Designing a minibinder against a DUF721 domain-containing protein

A proline in a short strand, its ring lying beside a stretch of helices rich in alanine and leucine, is the landmark of this site. The target is a DUF721 domain-containing protein from Burkholderiales, possibly just one domain of it, and the binder is an 80-residue helical miniprotein. All structures and verdicts on binding here are computed, and none has been tested by experiment.

Target sequence: MRTVRVREAVPVIQAVQRAPGLAGLAQLADLSAQCLKTVAPLIPAGMRSGVQAGPLNEGQWCLLAANSAVAAKLRQLVPAFAAHLRTHGHDVQEIRIKISMQR

Starting binder: SEEAYQKPYNFLREPENEDLVLLILIQAEDKGISLKKILKELRKALEKAGLSDSEVQGALDAVKEIAKENGLFKDYFASQ

Co-folded model of the target and the binder:
Amino acid sequence: MRTVRVREAVPVIQAVQRAPGLAGLAQLADLSAQCLKTVAPLIPAGMRSGVQAGPLNEGQWCLLAANSAVAAKLRQLVPAFAAHLRTHGHDVQEIRIKISMQR
Amino acid sequence: SEEAYQKPYNFLREPENEDLVLLILIQAEDKGISLKKILKELRKALEKAGLSDSEVQGALDAVKEIAKENGLFKDYFASQ
């Protein structure tokens, strides 16, 4: 049996990023994660575990909330999120809050 | 070998890598791309990168488990 060198476990992520059928998904996922990282300082610390990056498509960015209470609070923060993302150069025109009951 | 299977599996299940996999899966489901197609493209990419059959299977299993644990692609898992 041929062993594969340890450093090839790291190339799993790189292979996804270079694959034509997956690269676009990986890019959108990375941009969504960057959007969350940018607005995370505006999220109350006690809520952060209940917030997850969601889909980013054509300038519409979705944030996933763990429950309705978190979603309601995030909706109040949307104007601040939008301003903060714009100041940091993110191409986001609309922010939607969706409740995810599974995470 | 079991080591060849476990290395990519464990790598993808590390918290930072798992979070990225999850977000890619979320993005794909939102676009209507099937889990079957994602796994097929991933297998192709990993084989091109020189991973063995065991290493490929470890990576595919990690992705499938992350999707299942997070309630994604329910049609795929209902047919298993």

In the starting model, the binder's second helix lies across target Leu25, Ala29 and Pro55, while its first and third helices cover the target from Ala9 to Leu22. Changes always refer to the binder, and each trial is built on and compared with the best design so far.

Trial 1 is E41R/L42I, in the third helix. Binder Glu41 rests against target Gly21 and Leu22, and its neighbor Leu42 also meets Leu22. The pair is predicted to be strongly deleterious. Arg41 keeps only Gly21, Ile42 adds target Val16, and farther away binder Gln27 loses its hydrogen bond to target Asn57. The charge reversal or the new branching may shift how the binder sits.

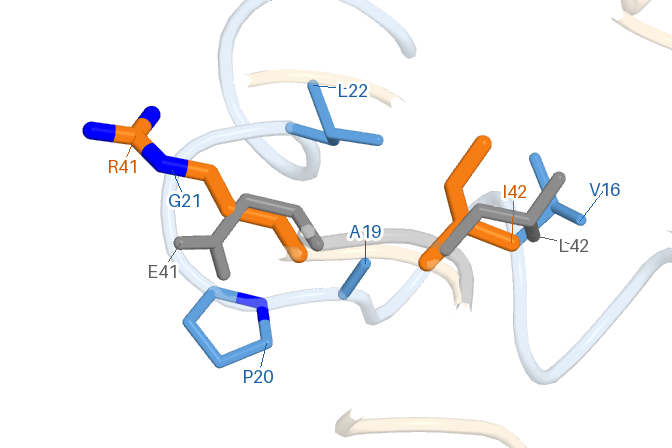
E41R/L42I near target Val16, Gly21 and Leu22, with old side chains gray, new ones orange and target residues blue. These views use one predicted model apiece and draw its polar contacts as dashes; some don't hold up in repeat predictions, and the text doesn't count them.

Trial 2, N17Y/A49V, enlarges two residues that only graze target Ile13 and Ala15, respectively. The result is predicted to be neutral, so the starting design stays. Tyr17 now lies against Ile13, and Val49 against target Pro11 and Ala15. These margins seem to have room for extra bulk without rewarding it.

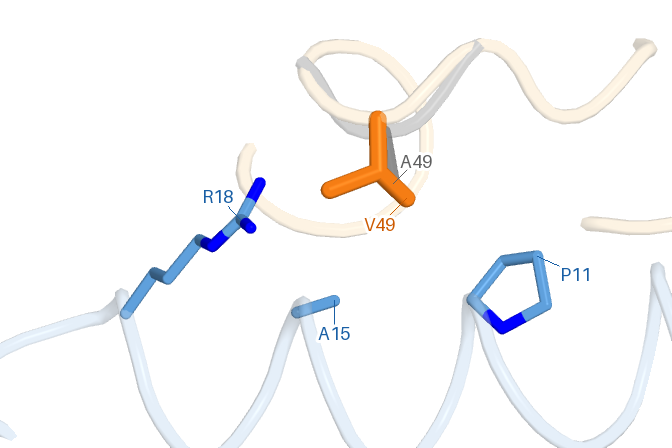
A49V beside target Pro11, Ala15 and Arg18.

In trial 3, I26V/E41V, the old isoleucine sits on target Pro55 and the glutamate on Gly21 and Leu22. This design is predicted to bind far worse. Val26 still reaches Pro55, and Val41 keeps Leu22 alone. Both side chains are shorter and may cover less surface, and valine is also a poorer helix former.

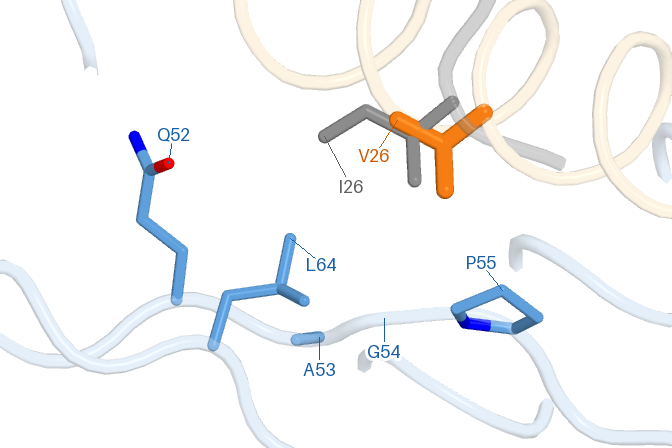
I26V near target Gln52, Pro55 and Leu64.

Trial 4 makes S1R/A45L. Binder Ser1 has no lasting contact, whereas Ala45 sits against target Ala15. The changes are predicted to be strongly deleterious, and the model no longer places the binder with confidence, so new contacts cannot be read. One plausible cause is that leucine crowds a spot where two alanines let the helices approach closely.

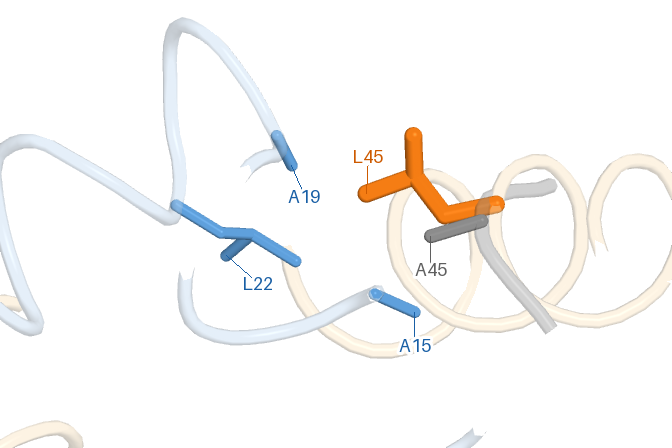
A45L facing target Ala15, Ala19 and Leu22.

Trial 5 introduces two aromatic rings with S52F/N70Y. Binder Ser52 is in a loop clear of the target, and Asn70, in the fourth helix, brushes target Gln102 and Arg103. The variant is predicted to bind much worse. Neither ring finds a steady partner, and the contacts do not explain so large a drop.

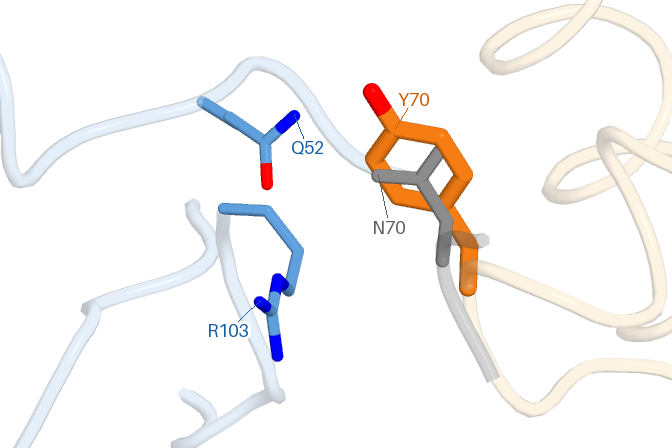
N70Y with target Gln52 and Arg103.

Trial 6 is D30F/A45I. Binder Asp30 lies on target Pro55 and hydrogen-bonds to Asn57, while Ala45 meets Ala15. A strongly deleterious effect is predicted. Phe30 rests on Pro55 and Asn57 but cannot make the hydrogen bond, and binder Gln27 loses its own bond to Asn57. Ile45 spreads onto target Ala19. The lost polar contacts may matter, as may a second attempt at bulk in position 45.

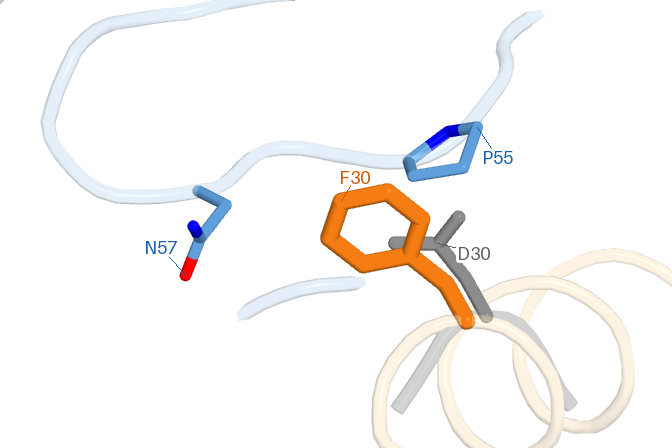
D30F beside target Pro55 and Asn57.

With F11Y/E69Y, trial 7 changes a first-helix phenylalanine lying on target Ala9 and Ile13, and a glutamate that skims target Gln102. Together they are predicted to be neutral and are not kept. Tyr11 meets target Val12 and Ile13, while Tyr69 makes no stable contact. This nonpolar patch apparently accepts either aromatic ring.

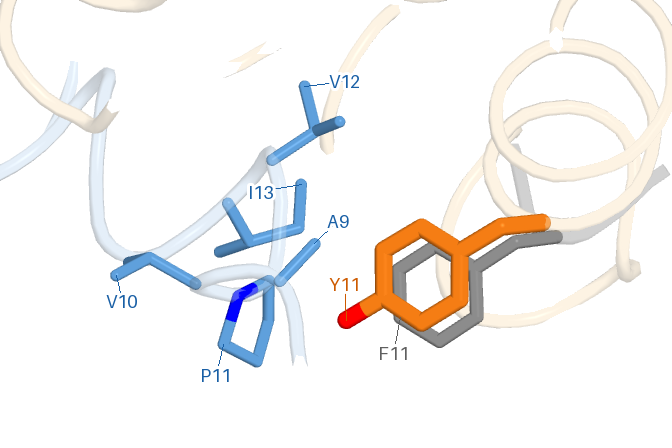
F11Y over target Ala9, Val12 and Ile13.

Trial 8, G50N/E55V, alters two binder residues without regular target contacts. The design is predicted to bind far worse. Asn50 remains clear of the target and Val55 only brushes target Val12, so the contacts offer little explanation. Gly50 begins the loop after the third helix, and the cost may lie in the binder's own fold.

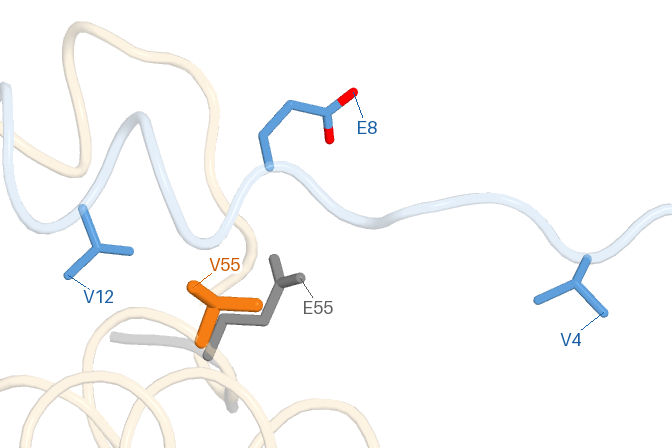
E55V near target Val4, Glu8 and Val12.

Trial 9 combines L20V/A49V. Binder Leu20 leans on target Ile13, and Ala49 is just within reach of Ala15. This combination is predicted to be highly deleterious. Val20 retains Ile13, and Val49 meets target Pro11. Since A49V was tolerated in trial 2, suspicion falls on L20V, whose short, branched side chain may suit this helical position poorly.

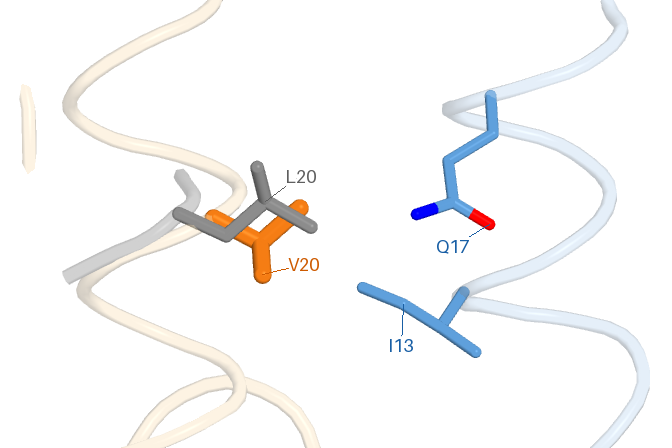
L20V near target Ile13 and Gln17.

Trial 10 pairs two earlier changes as F11Y/N70Y, replacing the ring on target Ala9 and Ile13 and the asparagine at the fringe of Gln102 and Arg103. It is predicted to bind worse. Tyr11 covers target Ala9, Val12 and Ile13, and Tyr70 settles against Gln102 and Arg103. Trial 7 makes N70Y the likelier cause, although its added contacts do not show why.

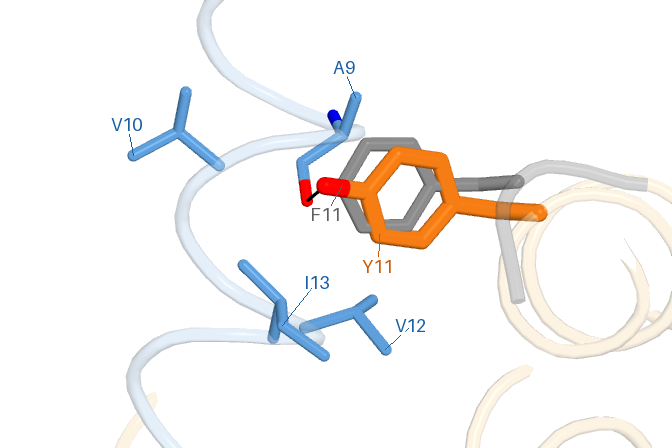
F11Y alongside target Ala9, Val10, Val12 and Ile13.

Trial 11 is Q27V/L51K. Binder Gln27 lies against target Leu25, Leu28 and Pro55, and hydrogen-bonds to Asn57 and the backbone of Leu56. Binder Leu51 scarcely reaches target Val12. The pair is predicted to be severely deleterious. Val27 meets only target Leu28 and Ala29, while Lys51 grazes Ala9 and Val10. Valine has no polar group to offer the strand, which probably accounts for part of the loss.

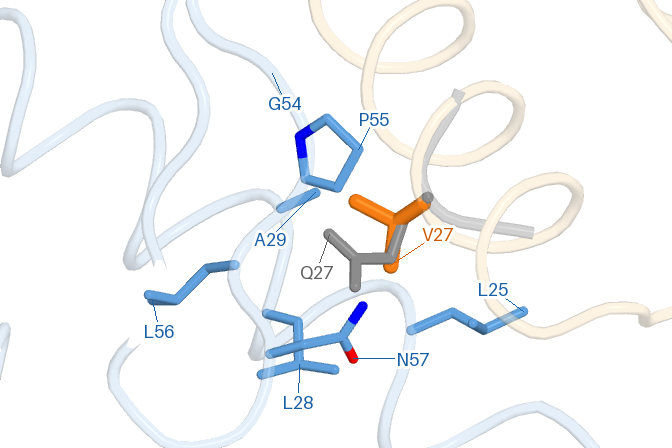
Q27V among target Leu28, Ala29, Pro55, Leu56 and Asn57.

In trial 12, L46K/N70G, the old leucine rests on target Val12 and the asparagine lightly touches Gln102 and Arg103. Much worse binding is predicted. Lys46 only skims target Pro11 and Val12, and Gly70 skims Met101. A charged side chain is probably a poor cover for this greasy spot, and glycine may loosen the fourth helix.

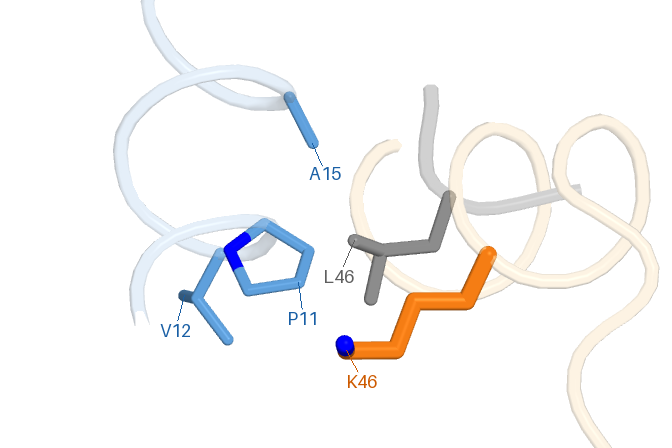
L46K facing target Pro11, Val12 and Ala15.

Trial 13, E41V/N70W, revisits the glutamate on target Gly21 and Leu22 and the asparagine near the target's tail. It is predicted to be deleterious. Val41 keeps Leu22 and Trp70 lies against target Gln102 and Arg103, but binder Gln27 loses both hydrogen bonds. Contact gained at the tail may come at the price of a poorer seat on the strand.

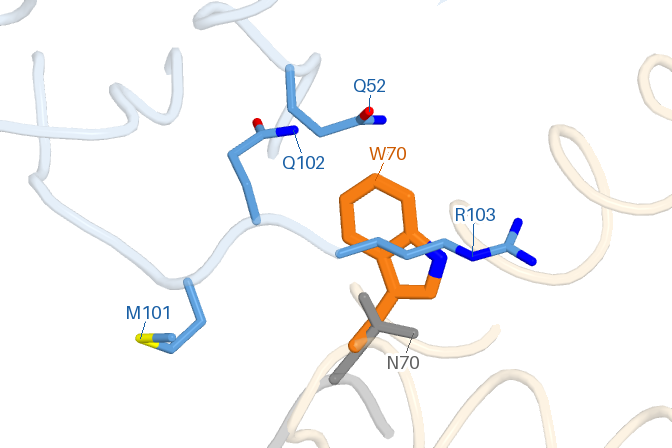
N70W near target Met101, Gln102 and Arg103.

Trial 14 makes I26R/Q27H. Binder Ile26 touches target Pro55, and Gln27 sits among Leu25, Leu28 and Pro55 with its bonds to Leu56 and Asn57. The pair is predicted to be beneficial and becomes the best design so far. Arg26 hydrogen-bonds to target Gln52 while lying along Pro55 and Leu64. His27 fits against target Leu28, Ala29, Pro55 and Leu56 and preserves the bond to the Leu56 backbone. Neither His27 nor binder Asp30 bonds to Asn57, so those bonds are dispensable here. Both new side chains combine packing surface with a polar group, which likely suits the partly exposed strand, but their contributions cannot be separated.

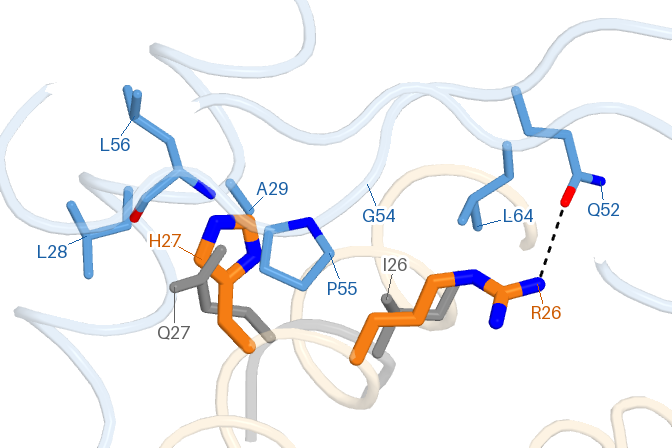
I26R/Q27H with target Leu28, Gln52, Pro55, Leu56 and Leu64.

Trial 15 adds L20R/V21A to that design, in which binder Leu20 now only grazes target Ala29 and Val21 has no steady contact. The result is predicted to bind better, and both changes are carried forward. Arg20 forms a salt bridge with target Asp30, while Ala21 stays clear of the target. Binder Leu12 leaves target Val12, and Arg26 leaves Pro55. The charge pair is the likeliest gain, beyond what leucine or valine could offer, though alanine may also help by steadying the helix.

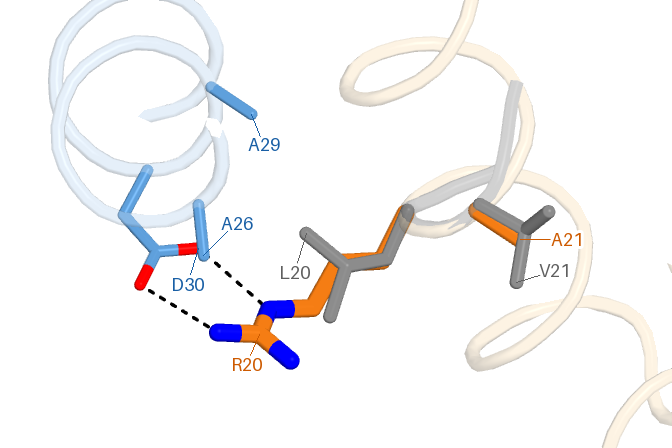
L20R/V21A near target Ala26, Ala29 and Asp30.

Trial 16 is F11L/R26M. Binder Phe11 now spans target Ala9, Val12 and Ile13, and Arg26 lies on Leu64 while bonding to Gln52. These changes are predicted to be deleterious and are dropped. Leu11 reaches only Ala9, and Met26 keeps Leu64 without the hydrogen bond. Either the smaller footprint or the missing polar tip could be responsible.

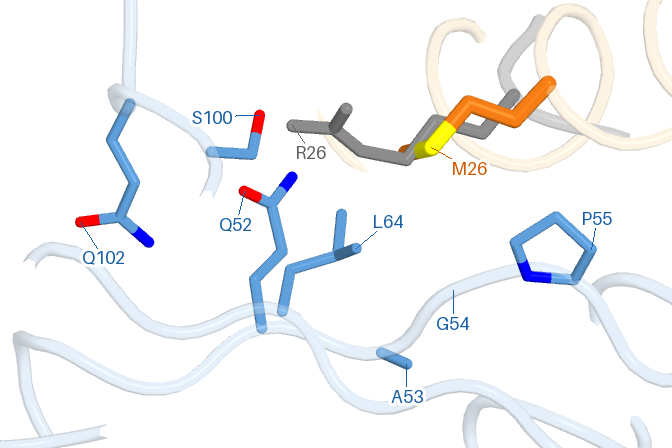
R26M near target Gln52, Pro55 and Leu64.

The overall best is the design from trial 15, carrying L20R/V21A/I26R/Q27H. It is predicted to bind far better than the start, with a confidently modelled interface.

Final binder: SEEAYQKPYNFLREPENEDRALLILRHAEDKGISLKKILKELRKALEKAGLSDSEVQGALDAVKEIAKENGLFKDYFASQ

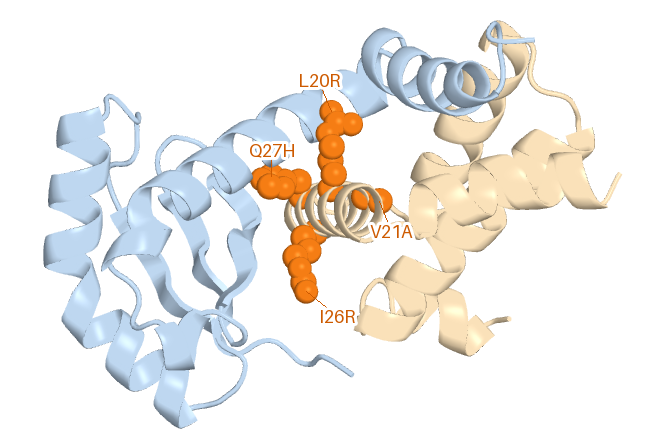
The whole final complex, with the target pale blue, the binder pale orange and side chains that differ from the start as orange spheres.

The predictions favor a binder whose second helix carries the interface with a mix of packing and polar contacts. That means arginine at 20 for target Asp30, a long hydrogen-bond donor at 26 for Gln52, and a residue such as histidine at 27 that fits beside Pro55 and bonds to the Leu56 backbone. Between them, binder Leu23 covers target Ala29, Ala33, Ala53 and Gly54, though it was never varied. The target's nonpolar helical face appears to want an aromatic ring at binder position 11, leucines at 42 and 46, and a small alanine at 45, with Glu41 left beside target Leu22.

Because changes came in pairs, the warnings are tentative. The predictions disfavor valine at binder positions 20, 26, 27 and 41, bulk at 45, charge at 46, and large rings at 30 or 70. They also favor leaving the loop around binder Gly50 alone, and give no reason to add contacts at the rim simply because there is room.